The target is a tape measure chaperone, or possibly one domain of it, and the binder is a nanobody.

Target sequence: MAKFKIRIGGELPSFKLPVTFTCPDGKDATINMTVKHHSTDEMKEFYESEEKAPKGNVDFIRFMAEGWDLDEEFTDENISWLCSHYPSFVMALPQTYMAALAGHRAKV

Starting nanobody, numbered sequentially along the chain: QVQLQESGGGLVQPGGSLRLSCAASGDIRSFFIMGWYRQSPGKQRELVATINGGGAKNHVYSVKGRFTISRENAKNAWYLQMNSLKPEDTGVYYCHALSLDSPNSWGQGTQVTVSS

Computed backbone of the complex, before any changes:
């Protein structure tokens, strides 16, 4: 297998990210997300622009992610449903994502 | 490290109200998402509400319509307005925040007791 190789200035692909969160019954669930590889500057632009950032759950999730392994399609309606029924996912995704970006942006 | 401090907890009768505050040592506009958690005796710490950097709010089902998270950038603080309190809301409430520089910041907790 070819090993992953860092290329300075190159575009970085989306990557898989297992996100574990606590359901209302107290048990954990995991969704395997496909997430975008944002730079530190892109992250700051999203949350520092109050006029451009006051977005609902769908825009928040889509900033970080472009897909999941659920049987249902990755659509605005299904994202909104997930966030409204599993608010713990809304916190778990950014927690897991930021930890991964710190690790994925570090050199191997 | 950003430091977080809760205030506003206390003893209240059922049906009463409390307003929790979380003061941050840094500029909260740098936070990607902020939240409130609570822990009842013998239970795991559980999410109560979130507010992201853009102001979008989420509340768990058990508090919807009774609790409201909000933030005030000028005071580097966010809040939990708790109305129509019930005995099951009793617990230690923690504020929590997430930023690139401080990826998992917690306060020390403030006790909320709702007793009939």
């Amino acid at each position: 297998m070819a090993k992953f190789k860092i290329r300075i200035g190159g575009e970085l692909p989306s990557f898989k990210l297992p996100v574990t969160f606590t359901c209302p019954d107290g048990k954990d669930a995991t969704i395997n997300m496909t997430v975008k590889h944002h730079s530190t500057d892109e992250m700051k632009e999203f949350y520092e622009s109050e006029e451009k950032a006051p977005k609902g759950n769908v825009d928040f999730i889509r900033f970080m992610a472009e897909g999941w392994d659920l049987d249902e399609e990755f659509t605005d309606e299904n994202i909104s449903w997930l966030c409204s029924h599993y608010p713990s996912f809304v916190m778990a995704l950014p927690q897991t994502y930021m930890a991964a970006l710190a690790g994925h942006r570090a050199k191997v | 490290q950003v430091q977080l401090q809760e205030s506003g907890g206390g003893l209240v009768q059922p049906g009463g109200s409390l307003r929790l505050s979380c003061a941050a040592s840094g500029d909260i506009r740098s936070f990607f998402i902020m939240g409130w958690y609570r822990q009842s005796p013998g239970k795991q710490r559980e999410l109560v509400a979130t507010i992201n950097g853009g102001g979008a709010k989420n509340h768990v089902y058990s508090v919807k319509g009774r609790f409201t998270i909000s933030r005030e950038n000028a005071k580097n603080a966010w809040y939990l307005q708790m109305n129509s309190l019930k005995p099951e809301d009793t617990g230690v409430y923690y504020c929590h925040a997430l930023s690139l520089d401080s990826p998992n910041s917690w306060g020390q907790g403030t006790q909320v007791t709702v007793s009939s």

The site is a mostly helical surface that includes the target's Tyr47, Phe60, Pro87, Met91, Gln95 and Met98, along with a loop from Pro54 to Gly56. All structures and binding outcomes here are computed predictions, not measurements. Each mutant edits the running best nanobody, and the residues its edited positions contact belong to the target.

Q: Phenylalanine 31 to serine and phenylalanine 32 to aspartate, in CDR1: good idea or bad idea?

A: Bad idea; predicted binding drops sharply. Binder Phe31 only grazed Tyr47, but Phe32 nestled among Met43, Phe46, Tyr47, Phe60, Phe63, Met64, Pro94 and Met98. The mutant cannot be placed reliably, plausibly because this oily pocket resists a charge.

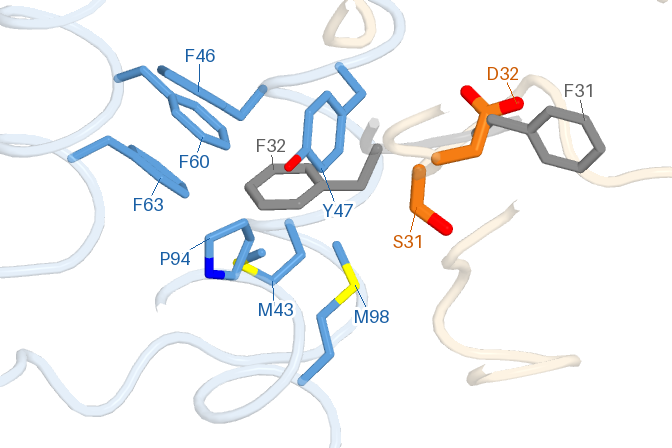
Positions 31 and 32 near target Tyr47, Phe60 and Met98, with old side chains gray, new ones orange and target residues blue. Dashes in these pictures mark polar contacts in a single prediction; the text goes by what most predictions agree on, which may be fewer bonds.

Q: Do glycine 53 to isoleucine (CDR2) and leucine 100 to phenylalanine (CDR3) at least match the running best?

A: Yes, they surpass it in predicted binding, and both are kept. Ile53 reaches Phe46, Tyr47 and Pro54, where glycine had no stable contact. Position 100 trades Thr40 and Met98 for packing and a backbone hydrogen bond with Tyr47. Covering more nonpolar surface probably helps.

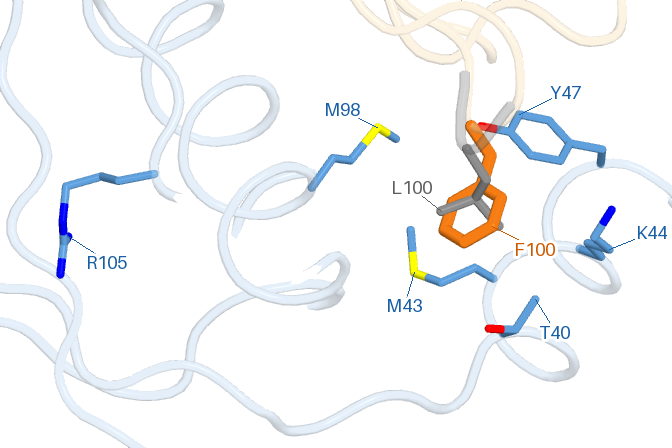
Leucine 100 to phenylalanine, with target Met43, Tyr47 and Met98.

Q: Isoleucine 33 to threonine and glycine 35 to aspartate, in CDR1: gain, loss or wash?

A: A large predicted loss. Binder Ile33 lay against Phe60, Val90 and Met91, whereas threonine meets only Pro94. Position 35 goes from brushing Met91 to brushing Gln95, so its new charge seems poorly compensated.

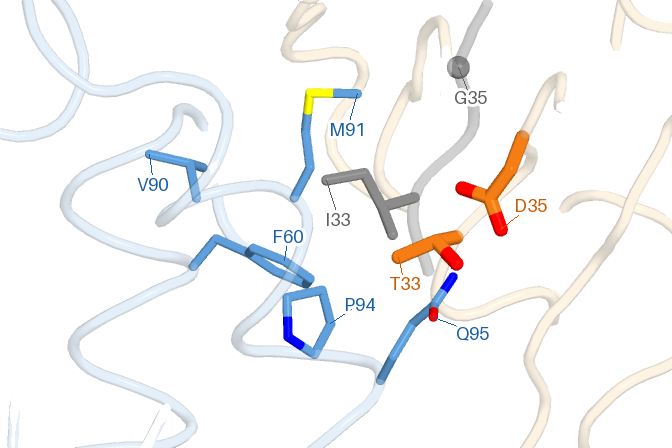
The edits at 33 and 35, with target Phe60, Met91 and Gln95.

Q: Are glycine 54 to arginine (CDR2) and asparagine 104 to aspartate (CDR3) a good idea?

A: No, modelled binding drops. Glycine hardly touched the target, while arginine forms a salt bridge with Asp59 and hydrogen bonds to Ser49 and the Phe46 backbone. Position 104, however, loses its hydrogen bond to Gln95. New polar contacts evidently do not guarantee a gain.

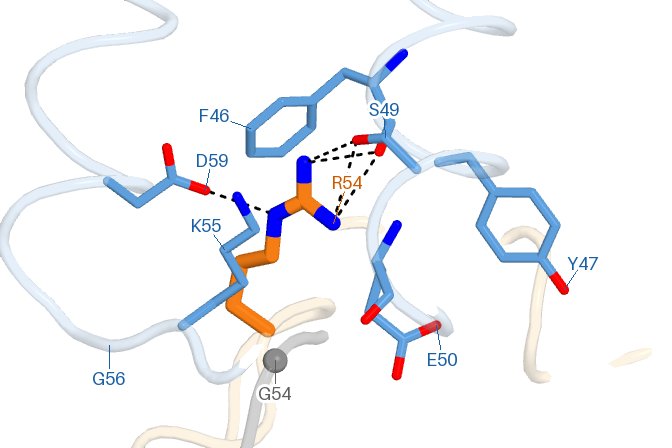
Glycine 54 to arginine, with target Phe46, Ser49 and Asp59.

Q: Do alanine 56 to glycine and asparagine 58 to threonine, in CDR2, clear the bar?

A: Yes, predicted binding improves, making this the running best. Position 56 eases off the target's Gly56 and Asn57. Position 58 gives up a hydrogen bond to Asn57 but adds Cys83 and Val90 to its Pro87 contact, and binder Asn52 now bonds to Asn57. Smaller residues may let the loop settle.

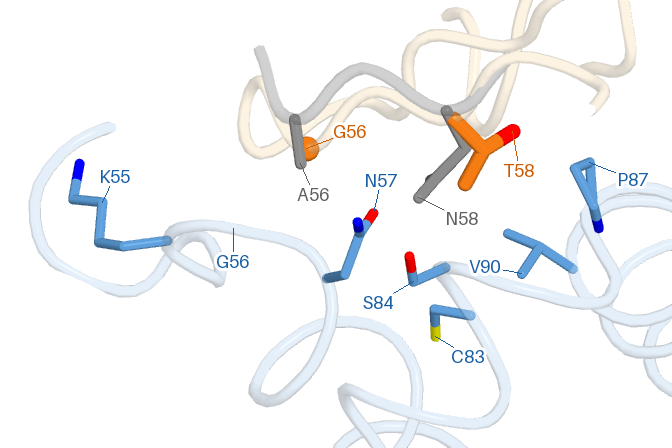
The edits at 56 and 58, with target Asn57, Pro87 and Val90.

Q: A quick check on asparagine 52 to phenylalanine and glycine 54 to tyrosine, in CDR2: gain, loss or wash?

A: A heavy predicted loss, with no dependable binding arrangement. Binder Asn52 bonded to Asn57 and touched Phe60, and Gly54 paired backbones with the target's Gly56. Two rings may crowd this close approach.

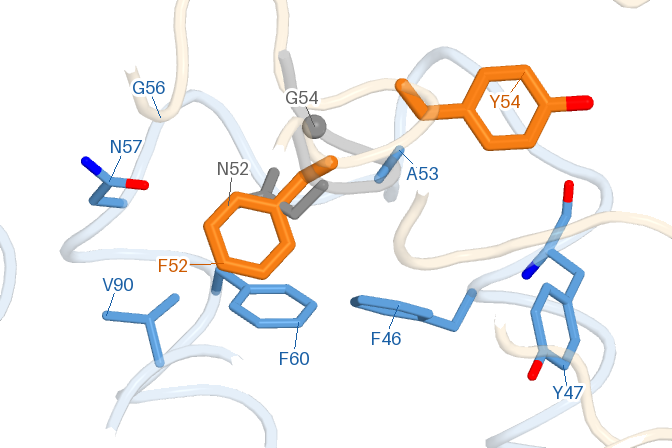
The edits at 52 and 54, overlaid on the earlier design's pose, with target Gly56, Asn57 and Phe60.

Q: Threonine 58 to isoleucine (CDR2) with phenylalanine 100 to histidine (CDR3): good idea or bad?

A: Bad; predicted affinity falls steeply. Isoleucine keeps threonine's partners and adds Asn57, but histidine loses Met43 and Tyr47, retaining only Met98. Its more polar ring may suit that patch poorly.

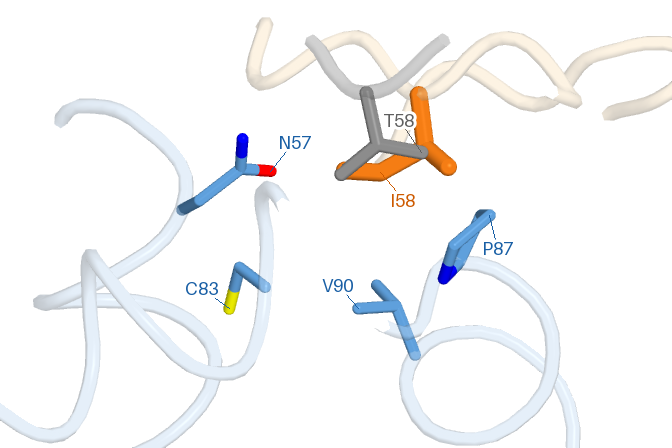
Threonine 58 to isoleucine, with target Asn57, Cys83, Pro87 and Val90.

Q: Can isoleucine 33 to leucine (CDR1) and asparagine 104 to tyrosine (CDR3) match the running best?

A: No, they are predicted to fall far short. Leucine holds Phe60 and Met91 but loses Val90 and Pro94, suggesting that branching matters. Tyrosine leans on Gln95 without asparagine's hydrogen bond.

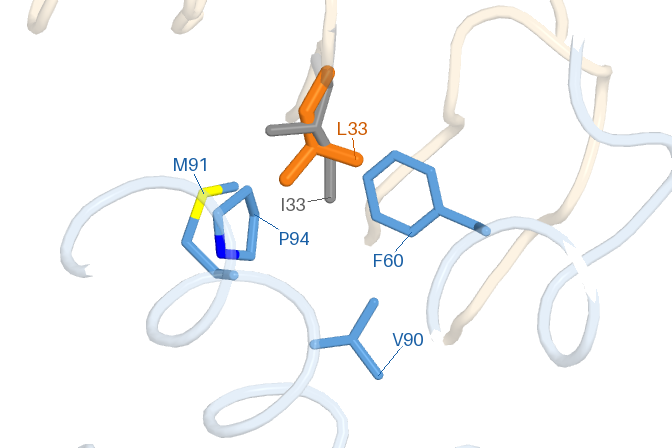
Isoleucine 33 to leucine, with target Phe60, Val90, Met91 and Pro94.

Q: Isoleucine 53 to leucine (CDR2) and phenylalanine 100 to valine (CDR3): gain, loss or wash?

A: A computed loss. Position 53 keeps Phe46 and Tyr47 but lets go of Pro54 and Phe60. Valine gains a backbone hydrogen bond to Tyr47 yet misses Met43, probably for lack of reach.

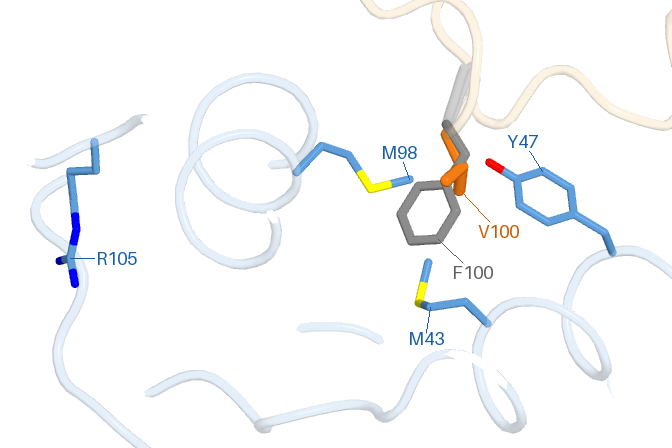
Phenylalanine 100 to valine, with target Met43, Tyr47 and Met98.

Q: Serine 30 to aspartate (CDR1) with proline 103 to valine (CDR3): good idea or bad?

A: Good idea; predicted affinity rises, and both edits carry forward. Serine skimmed Tyr47, but neither proline nor the new residues touch the target consistently, so direct contacts do not explain this. Elsewhere, binder His96 bonds to Gln95, Phe100 gains Lys44 and Ser102 gains Met98, while Phe32 and Ile53 lose some packing.

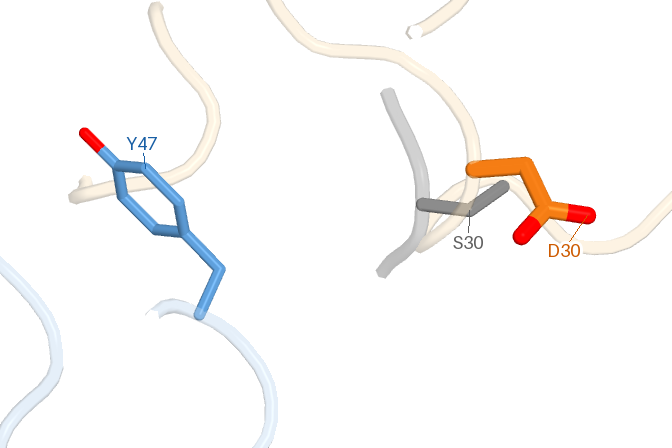
Serine 30 to aspartate, with target Tyr47.

Q: Do isoleucine 53 to proline (CDR2) and leucine 98 to valine (CDR3) clear the bar?

A: No, modelled binding falls short. Proline still meets Tyr47, though it may constrain the loop. The shorter valine keeps Gln95 and Met98 but loses Pro94.

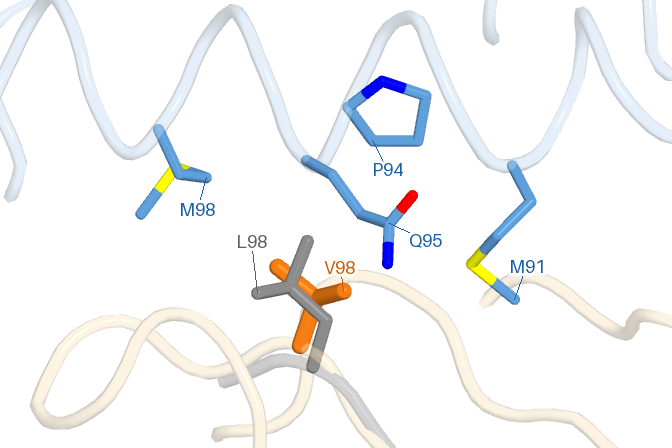
Leucine 98 to valine, with target Pro94, Gln95 and Met98.

Q: Glycine 35 to glutamate (CDR1) and leucine 98 to tyrosine (CDR3): gain, loss or wash?

A: A large predicted loss. Glutamate bonds to Gln95 where glycine just brushed Met91, but tyrosine abandons Pro94 and Met98, and binder Ile33 slips off Phe60 and Val90. The added bulk may displace the nonpolar core.

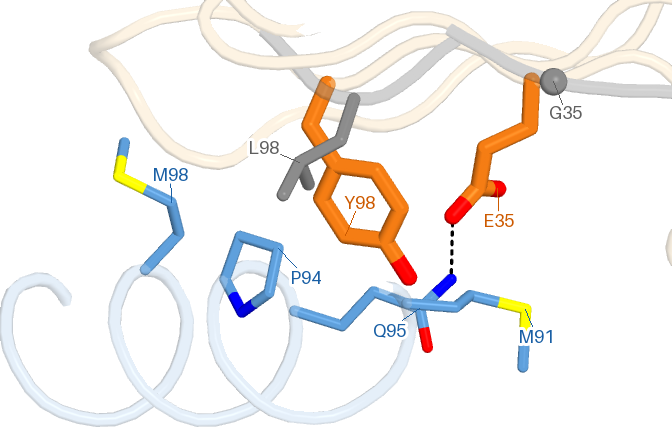
The edits at 35 and 98, with target Met91, Pro94, Gln95 and Met98.

Q: Are phenylalanine 100 to asparagine and aspartate 101 to asparagine, in CDR3, a good idea?

A: No, expected binding drops. Binder Phe100 covered Met43, Lys44, Tyr47 and Met98, and Asp101 lightly touched Thr40 and Lys44. Both asparagines merely graze Met98, so the missing ring is a likely cause.

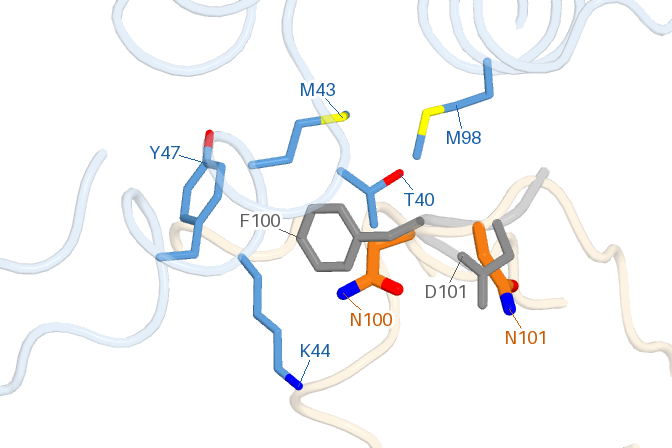
Asparagine at 100 and 101, with target Met43, Lys44, Tyr47 and Met98.

Q: Can phenylalanine 32 to methionine (CDR1) and threonine 58 to leucine (CDR2) match the running best?

A: No, predicted binding is far weaker. Methionine gains Met43 but loses Tyr47 and Phe63, perhaps filling the pocket less well than a flat ring. Leucine adds Cys83 to threonine's Pro87 and Val90.

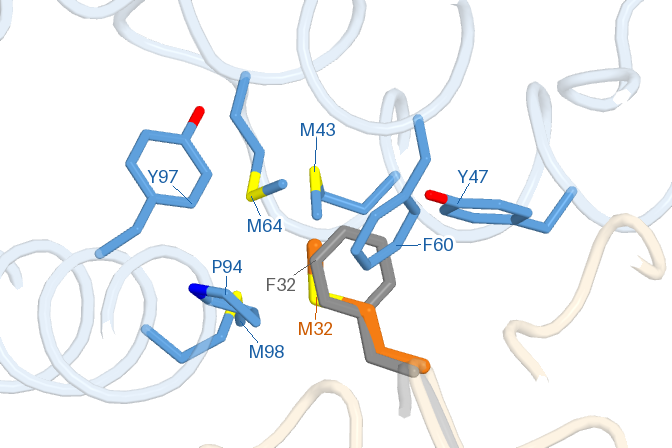
Phenylalanine 32 to methionine, with target Met43, Tyr47, Phe60 and Met98.

Q: Isoleucine 33 to threonine (CDR1) and threonine 58 to proline (CDR2): gain, loss or wash?

A: A severe predicted loss, with no trustworthy placement on the target. Both original residues rested on Val90. Threonine offers less nonpolar surface than isoleucine, and proline may distort the backbone.

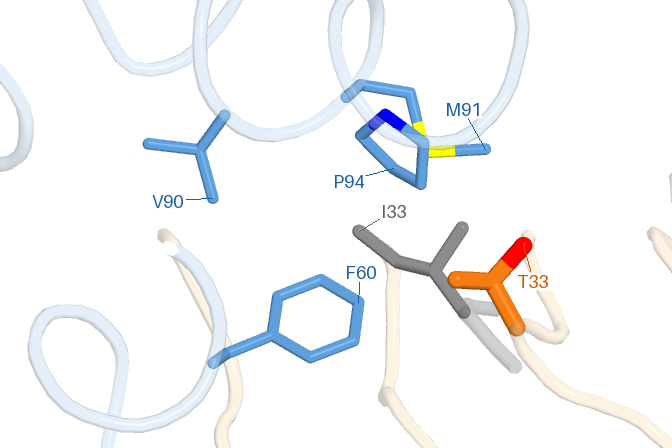
Isoleucine 33 to threonine, with target Phe60, Val90, Met91 and Pro94.

Q: Threonine 58 to glutamate (CDR2) with leucine 98 to phenylalanine (CDR3): good idea or bad?

A: Bad; computed affinity declines. Glutamate bonds to Asn57 and reaches Cys83 but leaves Val90. Phenylalanine keeps leucine's partners, yet binder His96 and Ser102 lose their hydrogen bonds to Gln95 and the Ala99 backbone, possibly through crowding.

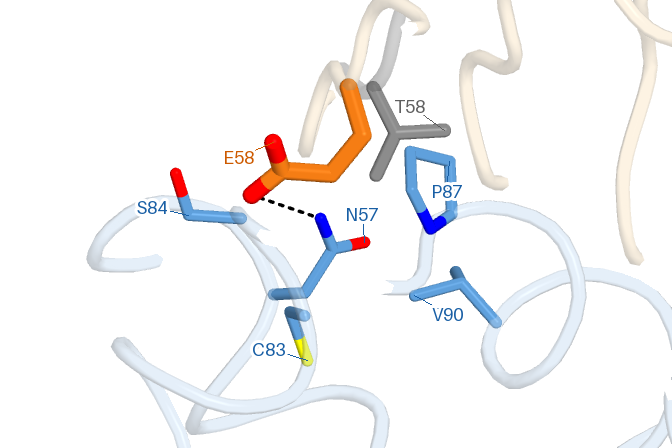
Threonine 58 to glutamate, with target Asn57, Cys83, Pro87 and Val90.

Q: Do phenylalanine 32 to leucine and isoleucine 33 to leucine, in CDR1, clear the bar?

A: No, they miss it widely in the prediction. Position 32 gains Met43 but loses Phe63, Met64 and Pro94, while 33 loses Val90 and Pro94. Being hydrophobic is apparently not enough without the matching shape.

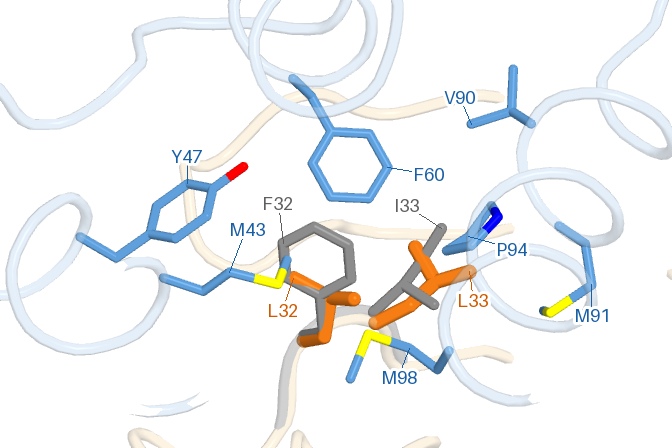
Leucine at 32 and 33, with target Tyr47, Phe60, Val90 and Pro94.

Q: Isoleucine 33 to leucine (CDR1) and serine 102 to threonine (CDR3): gain, loss or wash?

A: A large modelled loss. Leucine keeps only Met91, shedding Phe60, Val90 and Pro94. Serine touched Met98 and bonded to the Ala99 backbone, whereas threonine makes no lasting contact. Either change could be responsible.

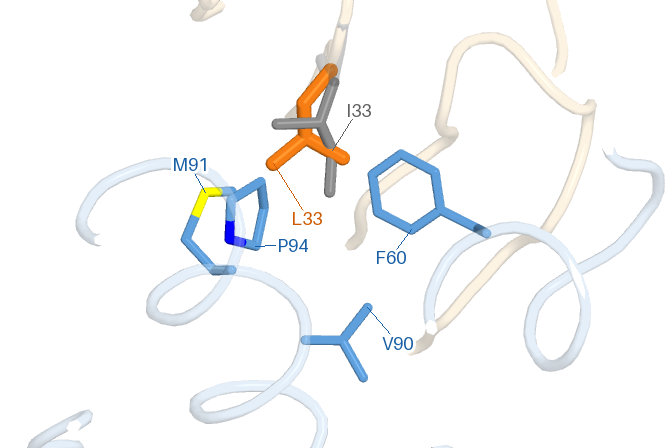
Isoleucine 33 to leucine beside target Phe60, Val90, Met91 and Pro94.

The overall best carries six edits: serine 30 to aspartate, glycine 53 to isoleucine, alanine 56 to glycine, asparagine 58 to threonine, leucine 100 to phenylalanine and proline 103 to valine. It is predicted to bind far better than the start, with a confidently modelled interface.

Final nanobody: QVQLQESGGGLVQPGGSLRLSCAASGDIRDFFIMGWYRQSPGKQRELVATINIGGGKTHVYSVKGRFTISRENAKNAWYLQMNSLKPEDTGVYYCHALSFDSVNSWGQGTQVTVSS

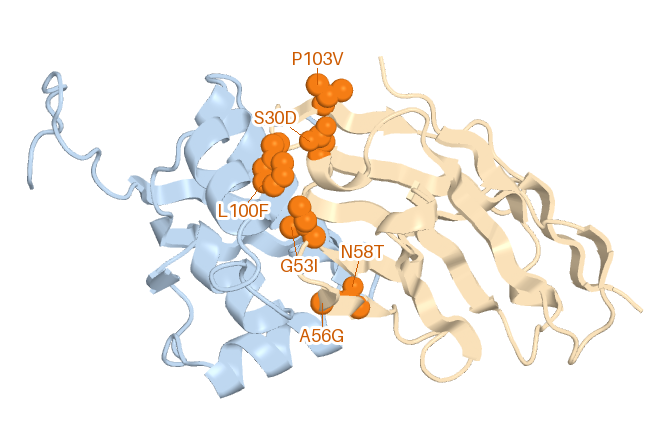
The final complex, with the target pale blue, the binder pale orange and changed side chains as orange spheres.

Edits always came in pairs, so lessons about single positions are inferences. The predictions favor a closely fitted nonpolar core: binder Phe32 in the pocket around the target's Phe60, Phe63 and Met64, beta-branched Ile33 against Val90, Met91 and Pro94, and Leu98 across Pro94, Gln95 and Met98. Around that core, they favor phenylalanine at 100 over the target's Met43 and Tyr47, isoleucine at 53 against Tyr47, and compact threonine at 58 beside Pro87 and Val90. Hydrogen bonds complete the fit, from binder Asn52 to Asn57, from His96 and Asn104 to Gln95, and from Ser102 to the Ala99 backbone.

The predictions argue against acidic residues at binder positions 32 and 35, bulky replacements for glycine 54, smaller or more polar residues at 100, and even conservative swaps at 32, 33 and 98.